# Design review: a nanobody against a Slackia equolifaciens LuxR-type domain

Target, an HTH luxR-type domain-containing protein: MPPNDNQQTRSEMDKTASPKDYVDVIGARSEILAEECGLSPREAEIVALIARGRTLKSISEELYISMNTVKTHVSHVYQKCDVHTREELIGLVENTKGV

Starting nanobody (VHH): QVQLVETGGGLVQAGGSLRLSCVASGGTISDYTMGWFRQAPGKERDFVAGIYVSDGDTYYQDSVKGRFTISRDNAKNTVYLQMNSLKPEDTAVYYCKASLDIDPASIPSEGVWGRGTLVTVSS

This is the structural model for those sequences.
Amino acid sequence: MPPNDNQQTRSEMDKTASPKDYVDVIGARSEILAEECGLSPREAEIVALIARGRTLKSISEELYISMNTVKTHVSHVYQKCDVHTREELIGLVENTKGV
Amino acid sequence: QVQLVETGGGLVQAGGSLRLSCVASGGTISDYTMGWFRQAPGKERDFVAGIYVSDGDTYYQDSVKGRFTISRDNAKNTVYLQMNSLKPEDTAVYYCKASLDIDPASIPSEGVWGRGTLVTVSS
Repeated sequence: MPPNDNQQTRSEMDKTASPKDYVDVIGARSEILAEECGLSPREAEIVALIARGRTLKSISEELYISMNTVKTHVSHVYQKCDVHTREELIGLVENTKGV
Repeated sequence: QVQLVETGGGLVQAGGSLRLSCVASGGTISDYTMGWFRQAPGKERDFVAGIYVSDGDTYYQDSVKGRFTISRDNAKNTVYLQMNSLKPEDTAVYYCKASLDIDPASIPSEGVWGRGTLVTVSS
């Protein structure tokens, strides 16, 4: 049984961690921001991917949409959230409360 | 992290042509929005041309449209700026930029820049 003693040597309370270790903070904040800014579901997905550091190319590949569609969605996100750069958008997500 | 090196600058007479190269290492250009900027003495660094390397879409400052062409060669991990019909007001240090931002004309703090290459256009 115990040989989750690895848990003991590494099981500072933090490592066996509360359920909060499973909270997708970026995803949750992105959803709240999407509601606040009136983003479509696809725009909300793109915001979350941007906040996780994905490139435009990888977003296109992951969502199976064209680069032109990604550019259009990101442009609309910038407009709806009143930001002008990727850095500003990421900051807005990070500052969104509720999680 | 990607590193960028510009080459191809030099002295040319008005009406002449130059081709600048921006070779990337430590990263793949198709992951980025790439662009050329220039800075003349006493001026801010200004956007010249940009490209979404993954699909090849290009964008140009109005003053260079029709004279300059940005292009890419993914196999050489290189972006080019072909400059034709050069004018003395094109004289500047030209910088290559790589960025994850959608706007090719932005100057984001996370952007990567080359060291620049000087272009001098004499009248």

The site was largely helical, with Thr55 and Thr85 in loops. In the starting model, the binder's CDR1 and CDR2 faced target Lys57, Met67 and Lys71. CDR3 covered a hydrophobic patch of target Leu56, Val74 and Tyr78 and reached Thr55 and Thr85 through Glu87.

All structures and binding outcomes here were computed, and none came from an assay. Residues are numbered sequentially along each chain, not by an antibody scheme. Each mutant was built on and compared with the template, the best design up to that point.

## Leucine in place of Asp31

With leucine in place of Asp31, the binder was predicted to engage the target far less strongly than the template did. This CDR1 aspartate had only grazed target Thr55 and Lys57, yet the mutant could not be placed reliably. A negative charge near the lysine may have mattered more than such light contact suggested.

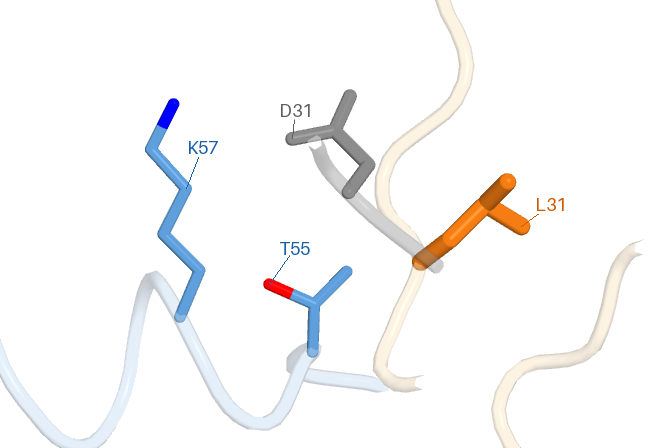
Leucine in place of Asp31, overlaid on the template's pose near target Thr55 and Lys57, with the old side chain gray, the new one orange and target residues blue. Throughout, dashed lines are the polar contacts of just the one model drawn; a bond that most other predictions lack is treated as absent in the text.

## Asparagine in place of Asp55, leucine in place of Ile102

The modelled interaction suffered badly with asparagine in place of Asp55 and leucine in place of Ile102. In CDR2, Asp55 had touched target Met67 and formed a salt bridge with Lys71, while Ile102 in CDR3 had rested on target Leu56, Val74 and Tyr78. No dependable pose emerged, and either the lost charge or the altered branching could have been responsible.

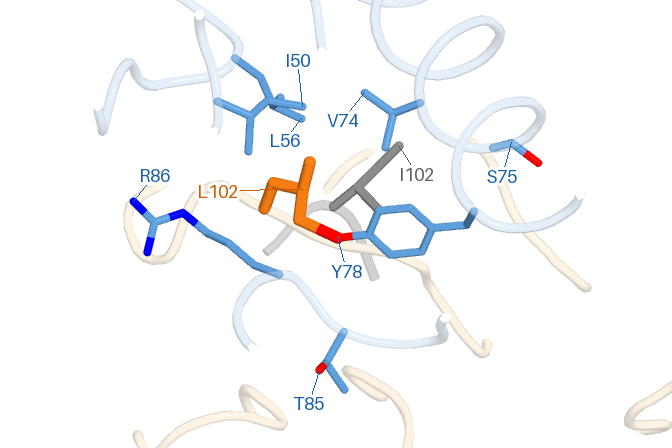
Leucine in place of Ile102, near target Leu56, Val74 and Tyr78.

## Asparagine in place of Asp31

Once the binder took on asparagine in place of Asp31, its predicted engagement was impaired. Asn31 settled against target Thr55, but binder Asp55 lost its contact with target Met67, and binder Leu100 lost its own with Thr55. Asparagine is nearly the same shape as aspartate, which again suggested a role for charge.

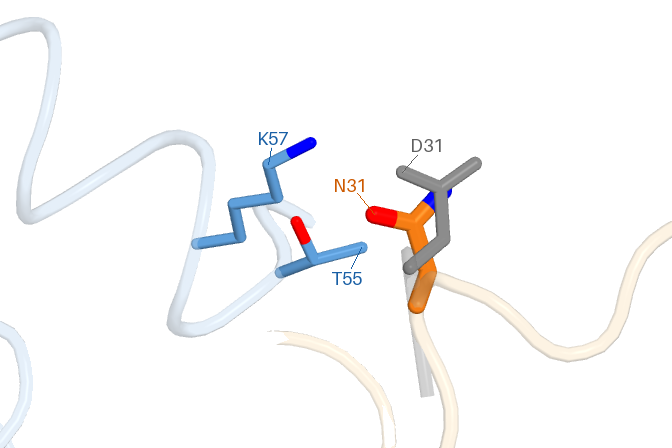
Asparagine in place of Asp31, beside target Thr55 and Lys57.

## Arginine in place of Ser30, phenylalanine in place of Tyr52

With arginine in place of Ser30 and phenylalanine in place of Tyr52, the complex showed improved binding in the prediction. Ser30's hydrogen bond to target Lys57 disappeared, and Arg30 found no lasting partner. Phe52 lay against target Lys71 as the tyrosine had. Meanwhile, binder Asp31 gained a hydrogen bond to target Thr55 and closer contact with Thr55 and Lys57. That firmer seating may explain the gain, though neither mutation could be credited alone. Both entered the template.

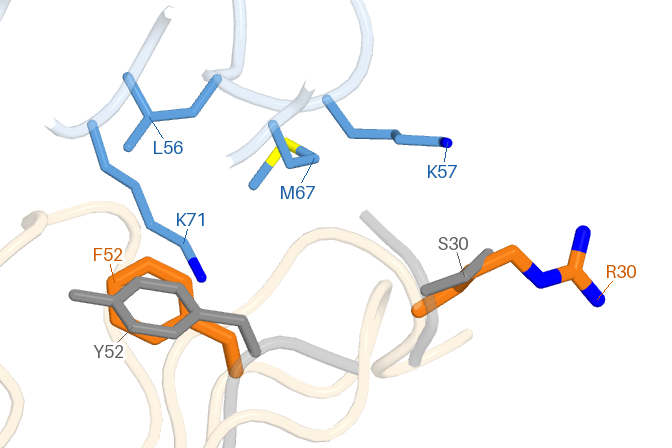
Arginine in place of Ser30 and phenylalanine in place of Tyr52, with target Lys57, Met67 and Lys71.

## Glutamine in place of Asp31, arginine in place of Ser109

Computed engagement waned sharply with glutamine in place of Asp31 and arginine in place of Ser109. Asp31 had been hydrogen-bonded to target Thr55, and Ser109 in CDR3 to target Glu87. Arginine might in principle have paired with that glutamate, but the mutant had no credible placement, and the two effects could not be separated.

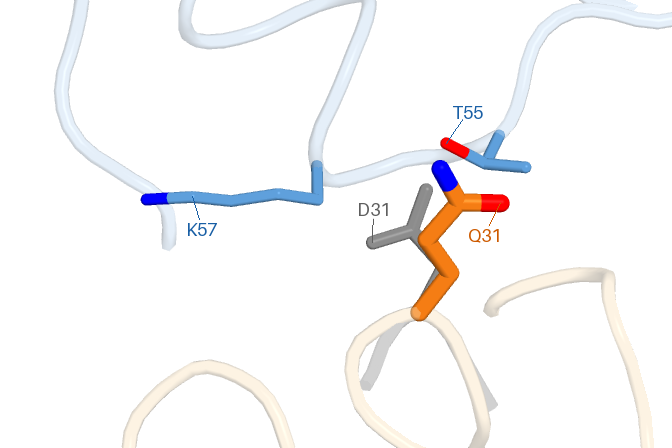
Glutamine in place of Asp31, overlaid on the template's pose near target Thr55 and Lys57.

## Threonine in place of Asp31, asparagine in place of Phe52

Threonine in place of Asp31, together with asparagine in place of Phe52, was expected to weaken binding greatly. The pair removed both the carboxylate beside target Thr55 and Lys57 and the ring against target Lys71. Small, neutral polar side chains probably could not do both jobs, and the binder's position became uncertain.

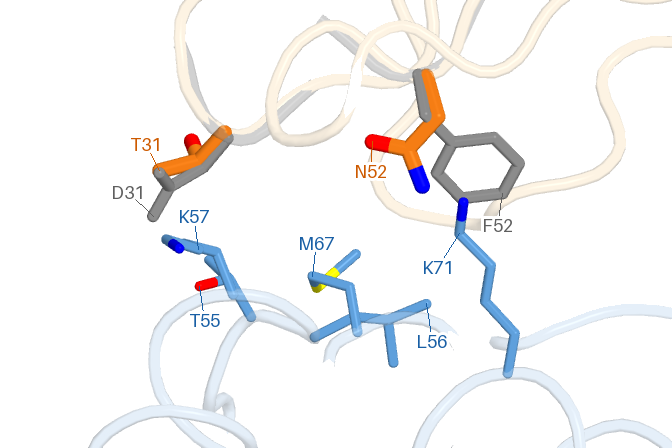
Threonine in place of Asp31 and asparagine in place of Phe52, overlaid on the template's pose near target Thr55, Lys57 and Lys71.

## Glutamate in place of Leu100

The mutant with glutamate in place of Leu100 engaged the modelled target much less strongly than the template did. The leucine had touched target Thr55 and Arg86. Glu100 formed a salt bridge with Arg86 but left Thr55, and binder Asp31 lost its Thr55 hydrogen bond and its Lys57 contact. New contacts from binder Asp101 to target Tyr78 and from Ile102 to target Ser75 did not compensate. The ion pair apparently came at the expense of CDR1's hold.

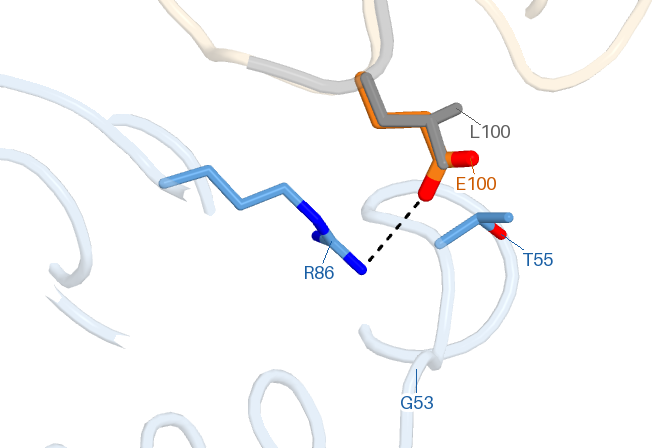
Glutamate in place of Leu100, with target Thr55 and Arg86.

## Glutamate in place of Asp57

The predicted interaction suffered with glutamate in place of Asp57. Both CDR2 acids formed a salt bridge with target Lys71, so the contacts did not explain the loss. The longer, more flexible side chain may have been costlier to hold still.

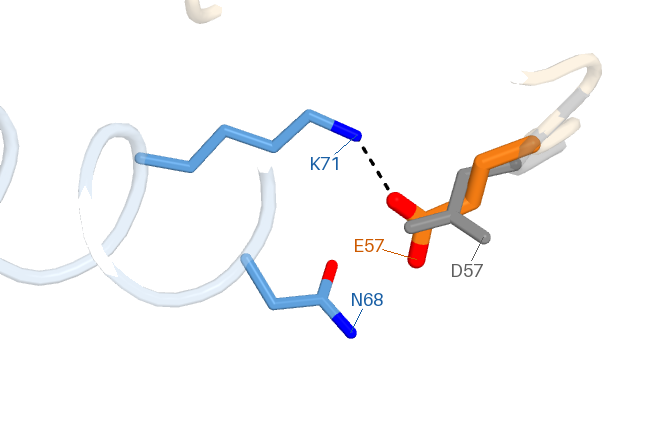
Glutamate in place of Asp57, near target Asn68 and Lys71.

## Arginine in place of Asp55, asparagine in place of Asp57

When the binder took on arginine in place of Asp55 and asparagine in place of Asp57, its computed engagement was severely impaired. Both aspartates had formed salt bridges with target Lys71. Removing them and adding a positive charge probably turned attraction into repulsion, and no reliable complex was obtained.

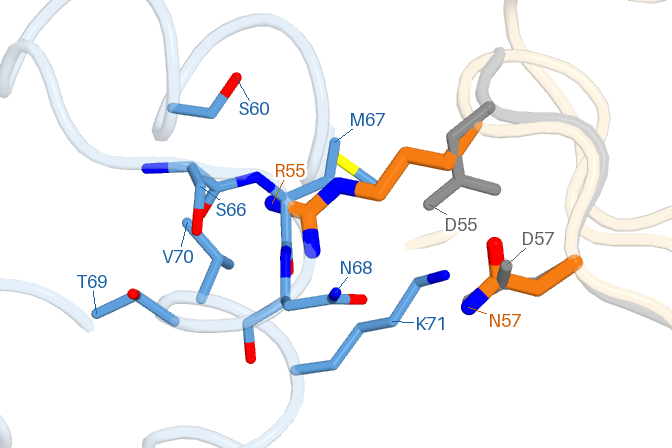
Arginine in place of Asp55 and asparagine in place of Asp57, overlaid on the template's pose near target Met67, Asn68 and Lys71.

## Valine in place of Ile102

With valine in place of Ile102, the complex showed better predicted binding. Valine kept the isoleucine's contacts with target Leu56, Lys71, Val74 and Tyr78, and neighbouring binder Asp101 now also lay against Tyr78. Shedding one carbon while staying beta-branched may have let CDR3 sit more snugly. Val102 joined the template.

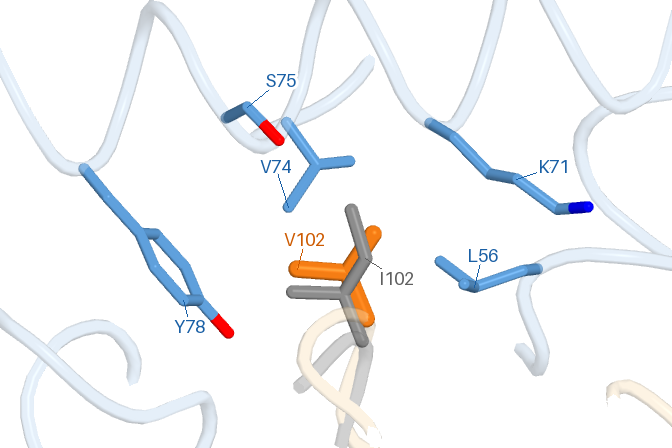
Valine in place of Ile102, among target Leu56, Lys71, Val74 and Tyr78.

## Proline in place of Asp31

Modelled engagement fell steeply with proline in place of Asp31. The aspartate had touched target Thr55 and Lys57 and hydrogen-bonded to the threonine. Proline offered neither charge nor a hydrogen-bonding side chain and may have constrained CDR1. No trustworthy pose was found.

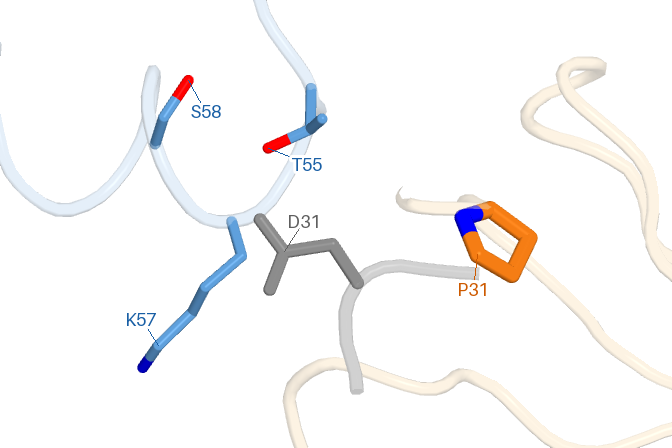
Proline in place of Asp31, overlaid on the template's pose near target Thr55, Lys57 and Ser58.

## Asparagine in place of Asp31, in the Val102 template

In this template, asparagine in place of Asp31 was predicted to weaken binding substantially. Asn31 still touched target Thr55 but lost the hydrogen bond and the Lys57 contact, and binder Asp101 no longer leaned on target Tyr78. The penalty was larger than before, perhaps because the aspartate now had more contacts to lose.

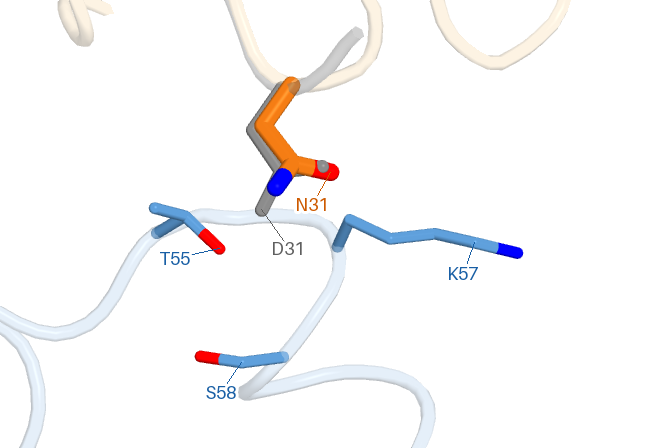
Asparagine in place of Asp31, with target Thr55, Lys57 and Ser58.

## Tyrosines in place of Leu100 and Asp101

With tyrosines in place of Leu100 and Asp101, the binder was expected to engage far less strongly than the template did. Leu100 had touched target Thr55 and Arg86, while Asp101 had met target Thr85 and hydrogen-bonded to Tyr78 and the Arg86 backbone. Two bulky rings probably could not preserve that arrangement, and the pose was left unresolved.

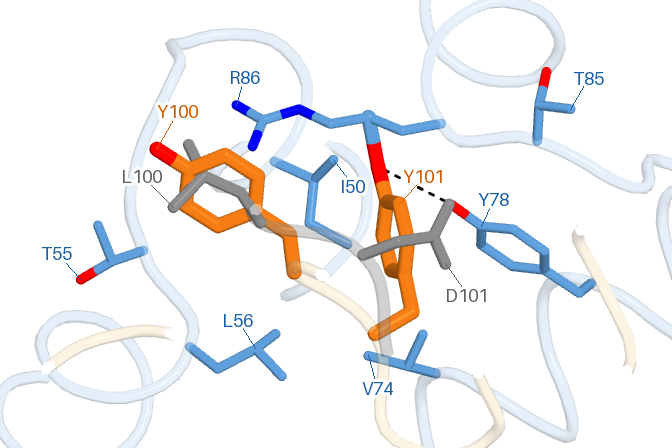
Tyrosines in place of Leu100 and Asp101, near target Thr55, Tyr78, Thr85 and Arg86.

## Tryptophan in place of Phe52, glycine in place of Ser54

The computed interaction suffered heavily with tryptophan in place of Phe52 and glycine in place of Ser54. These CDR2 residues had contacted target Lys71 and Lys57, respectively. The mutant had no convincing placement, which could reflect an oversized ring, a looser loop or both.

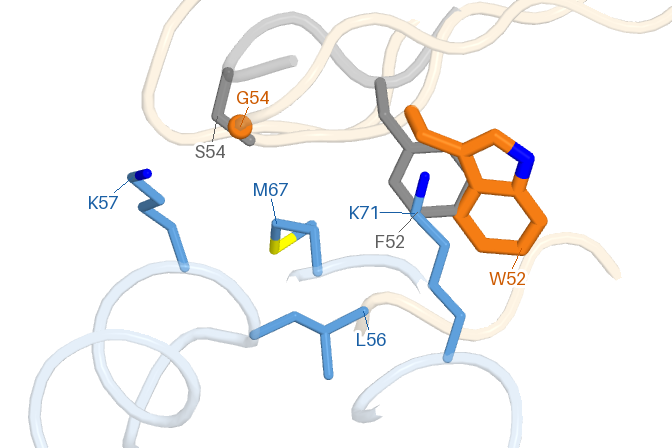
Tryptophan in place of Phe52 and glycine in place of Ser54, overlaid on the template's pose near target Lys57, Met67 and Lys71.

## Leucine in place of Phe52

When the binder took on leucine in place of Phe52, predicted engagement was greatly impaired. The ring had rested against target Lys71, and without it the binder could not be positioned with confidence. Hydrophobicity alone seemed insufficient, perhaps because a flat aromatic face better suits a lysine's long chain and charged tip.

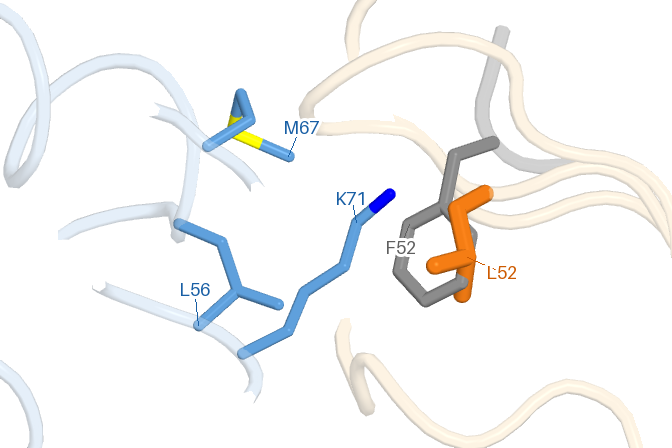
Leucine in place of Phe52, overlaid on the template's pose near target Leu56, Met67 and Lys71.

## Arginine in place of Pro108

With arginine in place of Pro108, the modelled complex showed improved binding. The CDR3 proline had skimmed target Glu87, and the arginine only brushed Thr85. Binder Ser109 traded its hydrogen bonds to Glu87 for contact with Thr85, while binder Asp101 came close to the like-charged Glu87. These contacts did not readily explain the gain, though added positive charge may have eased an acidic neighbourhood. Arg108 was kept.

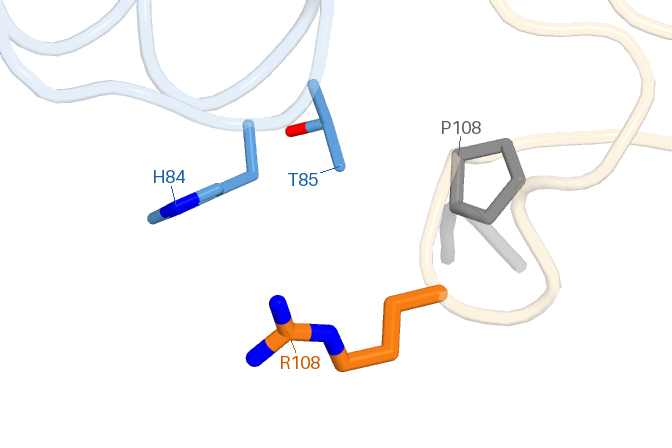
Arginine in place of Pro108, near target His84 and Thr85.

## What the predictions favor

The best design carried Arg30, Phe52, Val102 and Arg108. It was predicted to bind far better than the starting nanobody, with a confidently modelled interface.

Final sequence: QVQLVETGGGLVQAGGSLRLSCVASGGTIRDYTMGWFRQAPGKERDFVAGIFVSDGDTYYQDSVKGRFTISRDNAKNTVYLQMNSLKPEDTAVYYCKASLDVDPASIRSEGVWGRGTLVTVSS

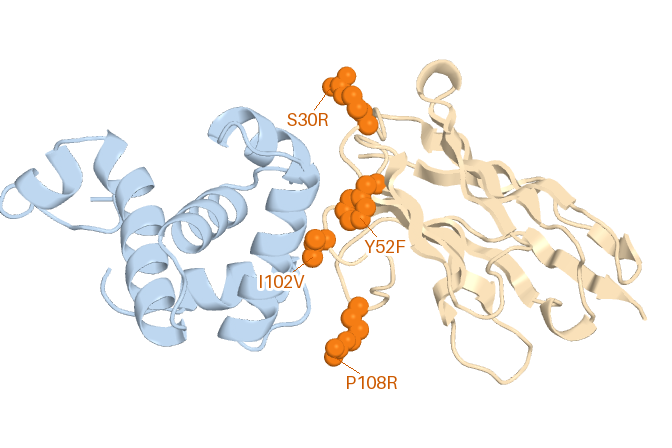
The whole final complex, with the target pale blue, the binder pale orange and side chains that differ from the start as orange spheres.

The predictions favored short acidic side chains facing the target's lysines. Binder Asp31 served target Thr55 and Lys57, and every mutant that replaced it fared worse. Binder Asp55 and Asp57 paired with target Lys71, although position 55 was never changed alone. That lysine also appeared to want a six-membered aromatic ring at binder position 52, with Ser54 nearby against target Lys57.

In CDR3, the models preferred valine to isoleucine at 102 on the target's Leu56, Val74 and Tyr78 patch. They retained Asp101, hydrogen-bonded to target Tyr78 and the Arg86 backbone, and Leu100 against Arg86. Arginine at 108 helped for unclear reasons, and binder Glu110 made a backbone hydrogen bond to target Glu87 despite their like charges.

The predictions argued against neutralizing the aspartates, lengthening Asp57, putting leucine at 52 or placing tyrosines at both 100 and 101. They also disfavored glutamate at 100, whose new salt bridge came with lost contacts in CDR1.